Client: What is the target?

Consultant: A RelE/ParE family toxin from a type II toxin-antitoxin system of an unclassified Rhizobium, possibly just one domain. The site spans several strands, their neighbouring loops and a helical stretch near the C-terminus.

Client: The target sequence is MGYTLRPQAERDIIEAVKYIADHNPVAARRLRIDLLETMRRLGDMPMLGRHRDGTAEDLRSFPEGSYLIFYRVVKDGVAIIRVLHAARDWSNAMREPRY

The starting binder, a nanobody, is QVQLVETGGGLVQAGGSLRLSCAASGNISSFDLMGWFRQAPGKQRELVAAILVNGSIDYADSVKGRFTISRDNTKGSVYLQMNSLKPEDTAVYYCAALEVIRPYRRISYWGRGTQVTVSS

The two are predicted to dock like this:
Amino acid sequence: MGYTLRPQAERDIIEAVKYIADHNPVAARRLRIDLLETMRRLGDMPMLGRHRDGTAEDLRSFPEGSYLIFYRVVKDGVAIIRVLHAARDWSNAMREPRY
Amino acid sequence: QVQLVETGGGLVQAGGSLRLSCAASGNISSFDLMGWFRQAPGKQRELVAAILVNGSIDYADSVKGRFTISRDNTKGSVYLQMNSLKPEDTAVYYCAALEVIRPYRRISYWGRGTQVTVSS
Repeated sequence: MGYTLRPQAERDIIEAVKYIADHNPVAARRLRIDLLETMRRLGDMPMLGRHRDGTAEDLRSFPEGSYLIFYRVVKDGVAIIRVLHAARDWSNAMREPRY
Repeated sequence: QVQLVETGGGLVQAGGSLRLSCAASGNISSFDLMGWFRQAPGKQRELVAAILVNGSIDYADSVKGRFTISRDNTKGSVYLQMNSLKPEDTAVYYCAALEVIRPYRRISYWGRGTQVTVSS
């Protein structure tokens, strides 16, 4: 049991760490450690995350700090799809129509 | 339908405090985040504070140490305690919620806003 990182997820982690490293290198290192440790836990217990949409792809998410880890359950663990900051791009999110 | 209603705005002198409340109606269990934005006249809307379902909190740098966000899971409410208020905190404050469906599909919900005015 374990995890694999899709290329975009690996880039997401690098970007997340770089985002805070200029101002808080201790927090940046902590973020990287916490994300990787949580991914290991998801590989061991793939059903920990919240199921998202019931599609054929069994997409799940799990929060770590202010980030959401998106992953799929695979034969031998999990595949990490994306790692995205939950709040950073909030203003660009699709708005619910007003009634 | 989701509705967010803000209360607690008003006029206060610099150095004072206000507590904003936001009541959510509808299916609130789907929100991944709740939080507060503000918009001053002639400026873009900016994030003030956000709280995730796991309790993790983000603050704008300009309010750290002065504002505290909290969430009442039993009532589906979110609060913003604003201390040491400055004239530059004057803005319309909006309660907001975010549902993250997929990595790039996110739906935001917005309240109508409540005015906060800080006089010098």

Consultant: Numbering runs sequentially along each chain, not by an antibody scheme, and all swaps are in the binder. Every structure and outcome here is computed, not measured.

Client: What do Gly35Met and Asn54Ser do together?

Consultant: Predicted binding is weaker. In the parent sequence, Gly35 grazes target Trp90, while Asn54 rests on target Pro63 and hydrogen-bonds to the Gly65 backbone. The mutant has no reliable pose; methionine may crowd the interface, or serine may fall short.

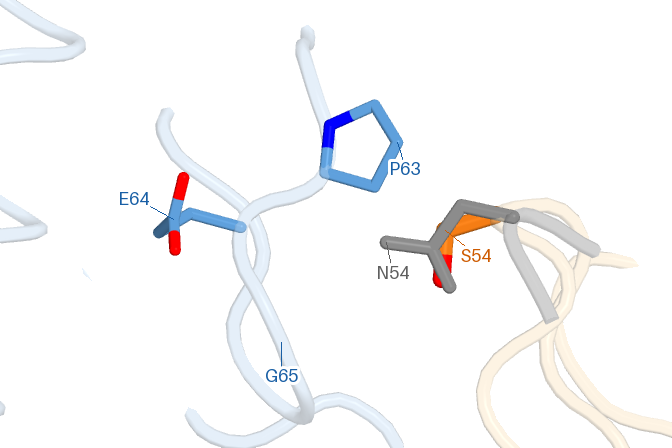
Asn54Ser near target Pro63, Glu64 and Gly65, with the old side chain gray, the new one orange and target residues blue. These views use one predicted model apiece and draw its polar contacts as dashes; the text goes by what most predictions agree on, which may be fewer bonds.

Client: And Ala96Phe?

Consultant: It is expected to hurt. Ala96 in CDR3 sits against target Trp90, and the mutant's placement is uncertain. There is probably too little room for a second ring.

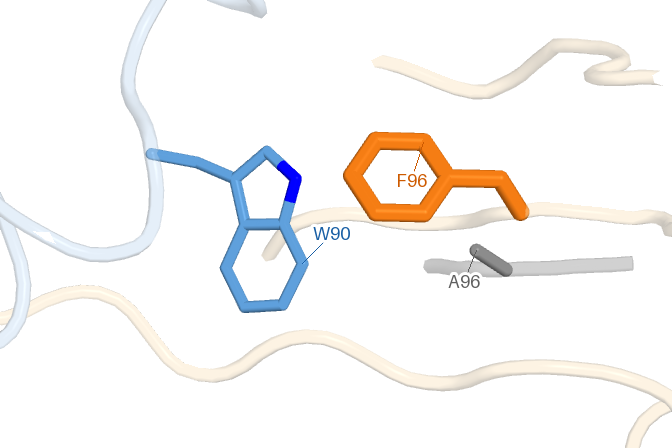
Ala96Phe beside target Trp90.

Client: What about Val53Tyr with Ser108Asp?

Consultant: Predicted affinity increases, so both carry forward. Val53 in CDR2 has no steady contact, whereas tyrosine reaches target Arg50 and Pro63. Position 108 gives up backbone hydrogen bonds to target Met94 and Glu96, and binder Arg106 loses one to target His85. The ring is the likelier benefit, though this pair cannot establish that.

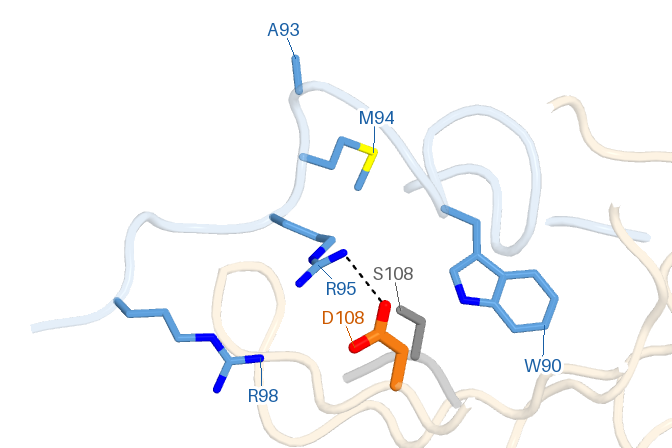
Ser108Asp near target Trp90, Met94, Arg95 and Arg98.

Client: Leu98Lys with Tyr104Phe?

Consultant: Computed binding goes down sharply, leaving no dependable pose. Leu98 lies against target Trp90, and Tyr104 both touches and hydrogen-bonds to target Arg82. Either charging a hydrophobic contact or removing the hydroxyl could be responsible.

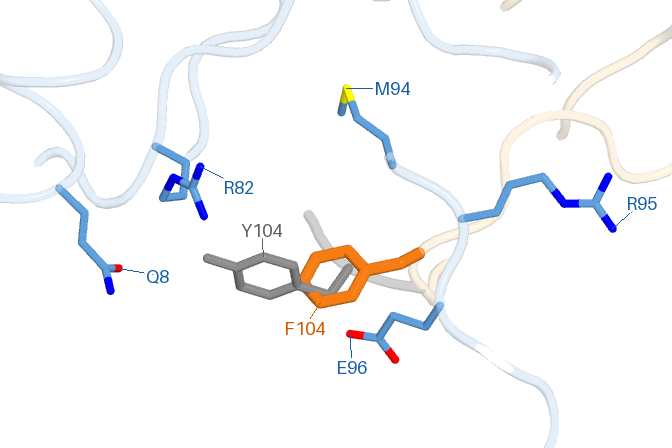
Tyr104Phe laid onto the earlier pose, near target Arg82 and Met94.

Client: How do Leu52Val and Asp108Glu fare?

Consultant: The modelled interface deteriorates. Leu52 nestles against target Ser66 and Ala86, but the shorter valine only skims that area. Position 108 stays loosely engaged, and binder Asp58 switches its hydrogen bond from target Ser66 to His85. Lost packing is a plausible cause.

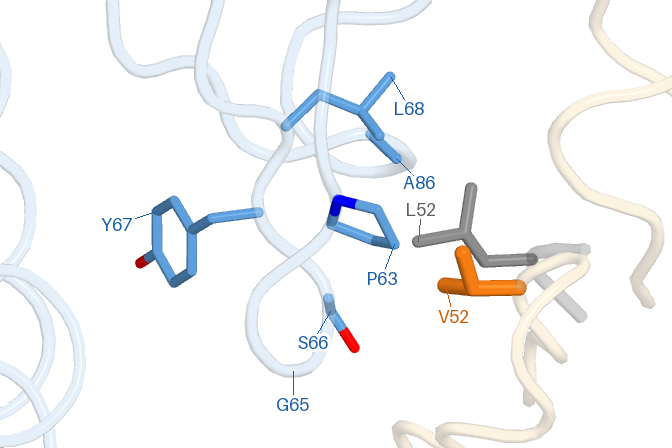
Leu52Val near target Pro63, Ser66 and Ala86.

Client: Ser30Arg with Leu33Val?

Consultant: Predicted affinity decreases. Both residues at position 30 merely brush target Arg50. Val33 keeps target Ala86 and Trp90 but loses Ala87, and binder Asn54 and Val100 lose their contacts with target Gly65 and Leu68, respectively. Shortening this CDR1 side chain may loosen the fit.

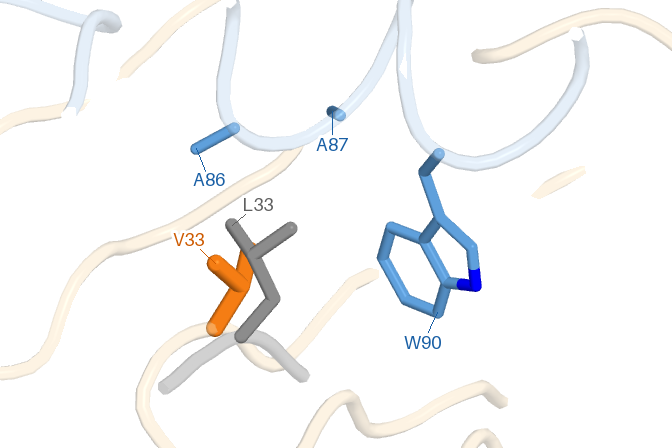
Leu33Val beside target Ala86, Ala87 and Trp90.

Client: What does Met34Leu do alone?

Consultant: Predicted binding is much weaker. Met34 hardly meets target Trp90, so contacts don't explain why the mutant has no trustworthy pose.

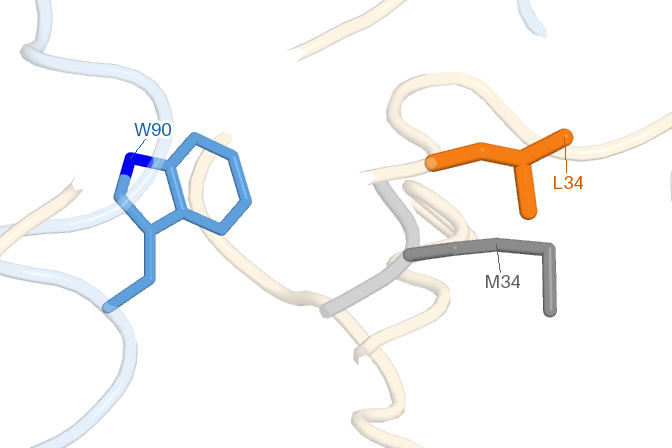
Met34Leu near target Trp90.

Client: And Pro103Asp?

Consultant: This swap is expected to hurt badly. Pro103 in CDR3 fits against target Phe70 and Arg82, and the mutant cannot be placed reliably. Aspartate might seem suited to arginine, but proline's nonpolar ring and rigid backbone probably matter more.

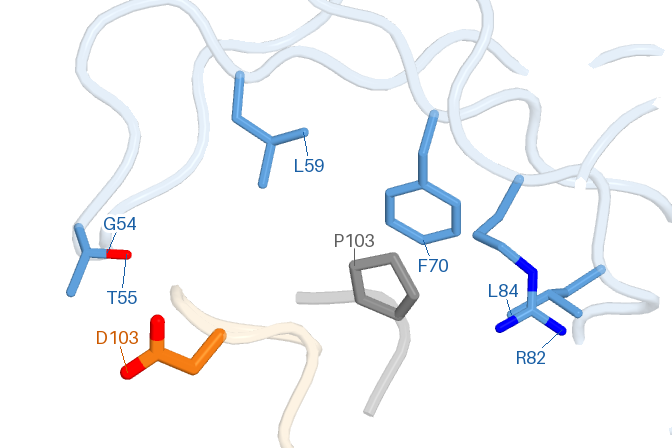
Pro103Asp laid onto the earlier pose, near target Leu59, Phe70 and Arg82.

Client: Asp58Leu with Val100Leu?

Consultant: The modelled interface deteriorates severely, with no settled pose. Asp58 hydrogen-bonds to target Ser66, which leucine's side chain cannot do. Val100 contacts target Leu68 and Phe70 while its backbone bonds to Arg52, so extra length might disturb that fit. The effects cannot be separated.

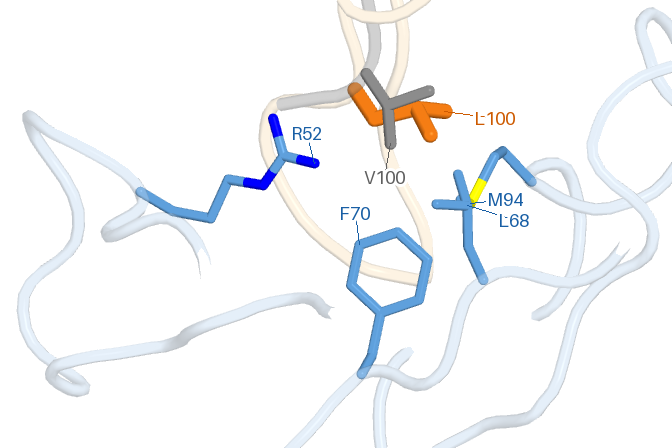
Val100Leu among target Arg52, Leu68 and Phe70.

Client: What happens with Leu52Phe?

Consultant: Computed binding goes down steeply, and the pose becomes uncertain. Given the valine mutant too, the space by target Ser66 and Ala86 seems sized for leucine.

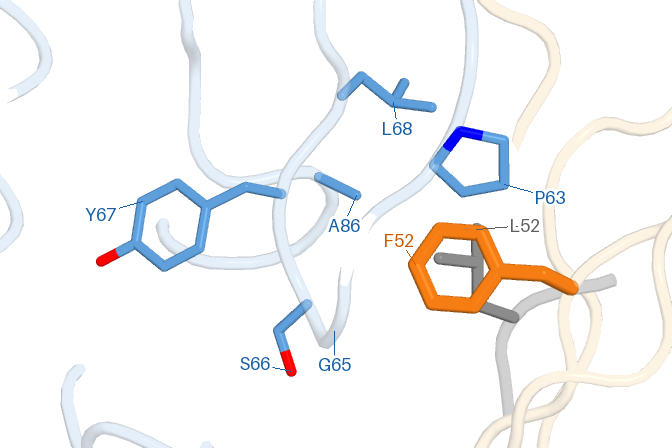
Leu52Phe near target Ser66, Leu68 and Ala86.

Client: Leu33Phe with Asp108Glu?

Consultant: Predicted affinity decreases greatly, without a credible pose. Leu33 fits against target Ala86, Ala87 and Trp90, where a ring may be too bulky. Asp108 makes only light contact, but glutamate appears in both this and an earlier losing mutant, so it may contribute.

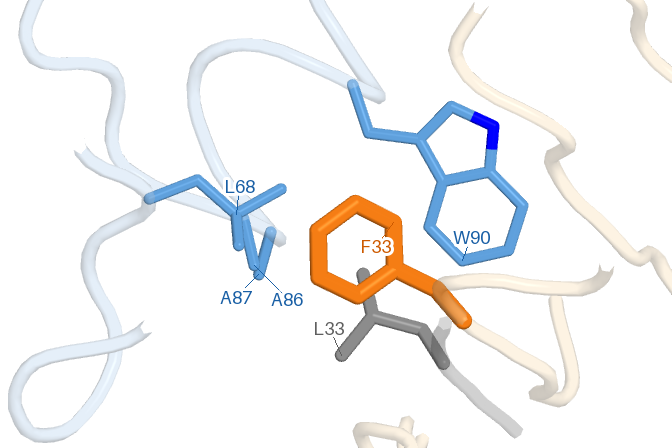
Leu33Phe near target Ala86, Ala87 and Trp90.

Client: Asp32Tyr with Asn54Asp?

Consultant: They are expected to hurt considerably, and no convincing pose emerges. Tyrosine cannot reproduce Asp32's salt bridges to target Arg50 and Arg52. Aspartate at 54 lacks the amide donor that may bond to the target's Gly65 backbone. Either loss could matter.

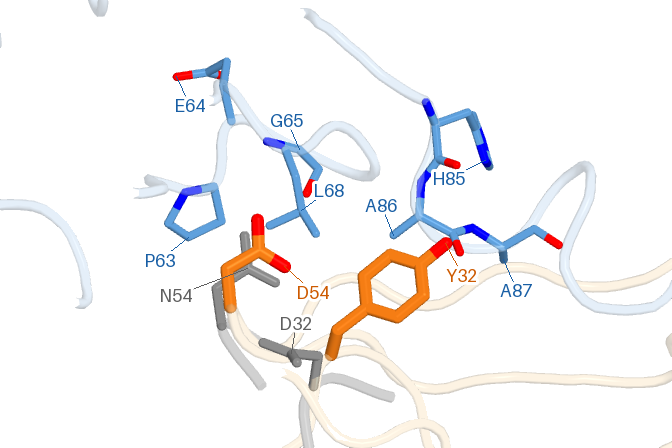
Asp32Tyr and Asn54Asp laid onto the earlier pose, with target Pro63, Gly65, His85 and Ala86.

Client: Tyr53Gly with Pro103Tyr?

Consultant: Predicted binding is far weaker, and the placement is unresolved. Glycine removes the ring lying on target Arg50 and Pro63, while tyrosine replaces the compact proline against target Phe70 and Arg82.

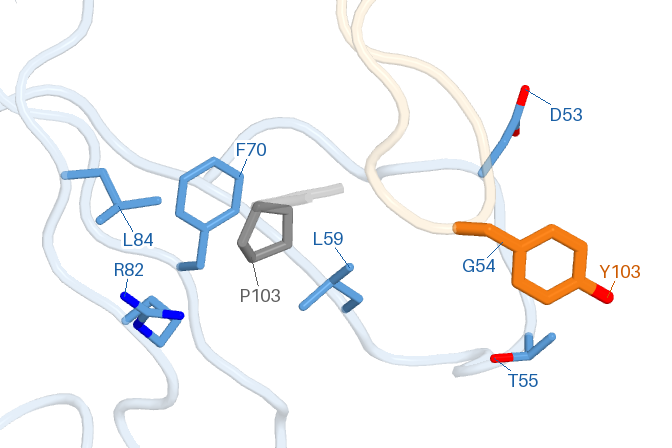
Pro103Tyr from the double mutant laid onto the earlier pose, near target Phe70 and Arg82.

Client: And Pro103Tyr by itself?

Consultant: Computed binding again goes down heavily, with no reliable pose. This swap suffices, so the previous mutant says little about Gly53. Since aspartate also fares poorly, proline's shape seems important.

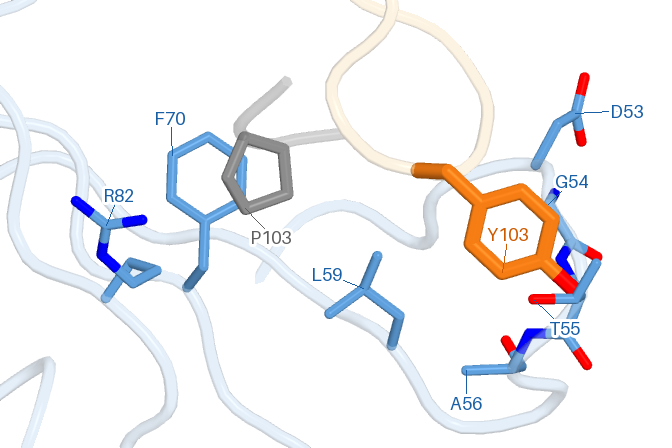
Pro103Tyr laid onto the earlier pose, near target Leu59, Phe70 and Arg82.

Client: What about Arg106Tyr?

Consultant: The modelled interface improves greatly, and the swap joins the parent sequence. Arg106 in CDR3 only brushes target Leu84, His85, Ala86 and Met94, whereas tyrosine settles onto target Ala93. Binder Leu47 gains target Ser91 and binder Asp58 bonds to target His85, though binder Leu52 loses target Ala86. A neutral ring may suit this helix better than a flexible, charged chain.

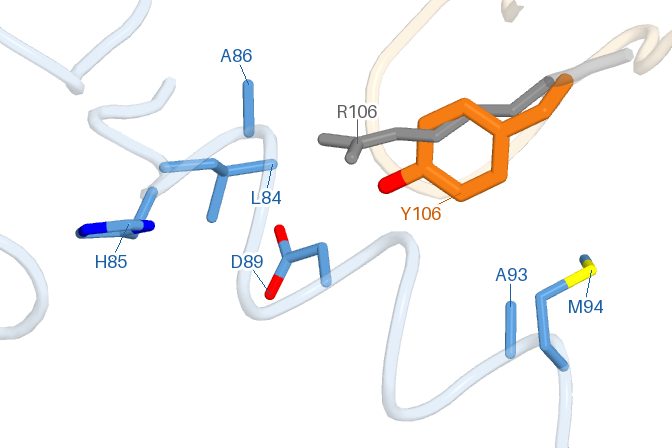
Arg106Tyr near target Ala86, Asp89, Ala93 and Met94.

Client: Met34Leu with Asp108Thr?

Consultant: Predicted binding is stronger, and both are kept. Unlike the loosely placed aspartate, Thr108 hydrogen-bonds to target Trp90 and presses against it and Met94, as suits a hydroxyl paired with a methyl. The backbones of binder Ser29 and Ser30 gain bonds to target Arg50. Leu34 still just grazes target Trp90 and fares poorly alone in an earlier parent sequence, so threonine is the likelier contributor, though it is not isolated.

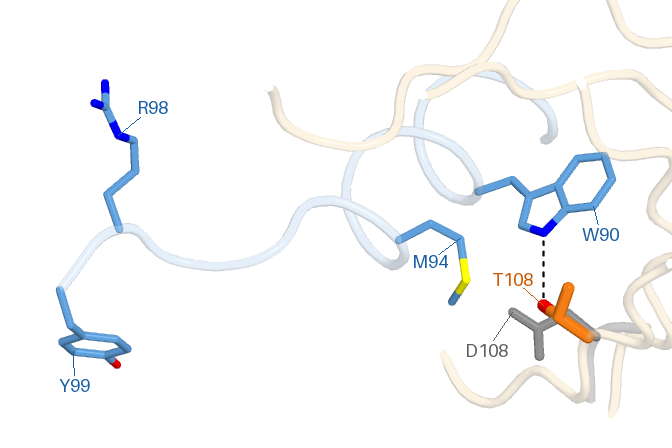
Asp108Thr near target Trp90 and Met94.

Client: Tyr53Val with Ala97Tyr?

Consultant: Predicted affinity decreases markedly. Tyr53 covers target Arg50, Pro63 and Leu68, while valine only skims the first two. Position 97 stays marginal to target Trp90, and binder Ala50 and Thr108 lose packing on target Trp90 and Met94, respectively. This supports a ring at 53, although Tyr97 may also disturb the fit.

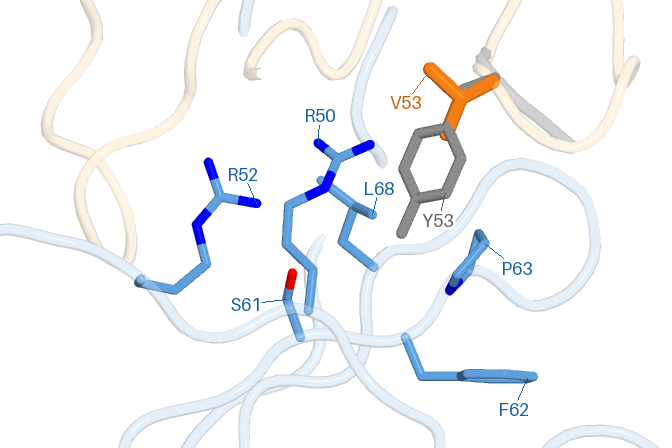
Tyr53Val near target Arg50, Pro63 and Leu68.

Client: Which design comes out best?

Consultant: The one carrying Met34Leu, Val53Tyr, Arg106Tyr and Ser108Thr relative to the start. Its modelled interface is confident, and predicted binding is far stronger than at the start. Its sequence is QVQLVETGGGLVQAGGSLRLSCAASGNISSFDLLGWFRQAPGKQRELVAAILYNGSIDYADSVKGRFTISRDNTKGSVYLQMNSLKPEDTAVYYCAALEVIRPYRYITYWGRGTQVTVSS

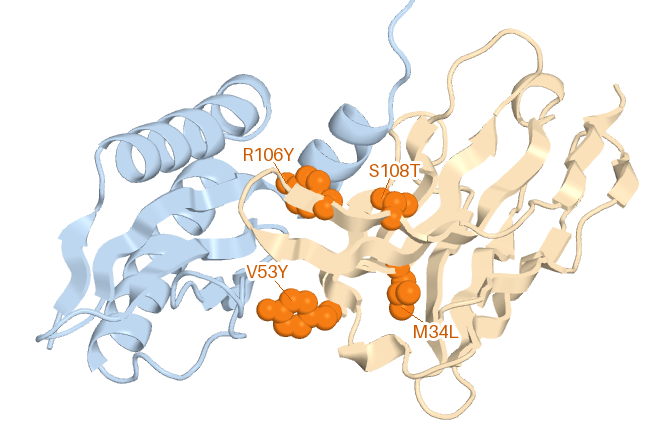
The final complex, with the target pale blue, the binder pale orange and changed side chains as orange spheres.

Client: What does this target want from a binder?

Consultant: The predictions favor a close hydrophobic fit around target Trp90, supplied by binder Leu33, Phe37, Leu47, Ala50, Ala96 and Leu98, with Thr108 adding a hydrogen bond. They favor aromatic binder residues at 53, over target Arg50, Pro63 and Leu68, and at 106, which meets target Asp89 in the final model. Binder Leu52 suits target Ser66 and Leu68, while compact Val100 and Pro103 suit target Phe70.

The polar contacts retained are binder Asp32 with target Arg50 and Arg52, Asn54 with target Gly65, Asp58 with target Ser66 and His85, and Tyr104 with target Arg82, though evidence for these comes from paired swaps.

The predictions argue against phenylalanine at binder 52 or 96 and against replacing Pro103. Less certainly, they disfavor resizing Leu33, shrinking Leu52 or Tyr53, and putting charge at 98.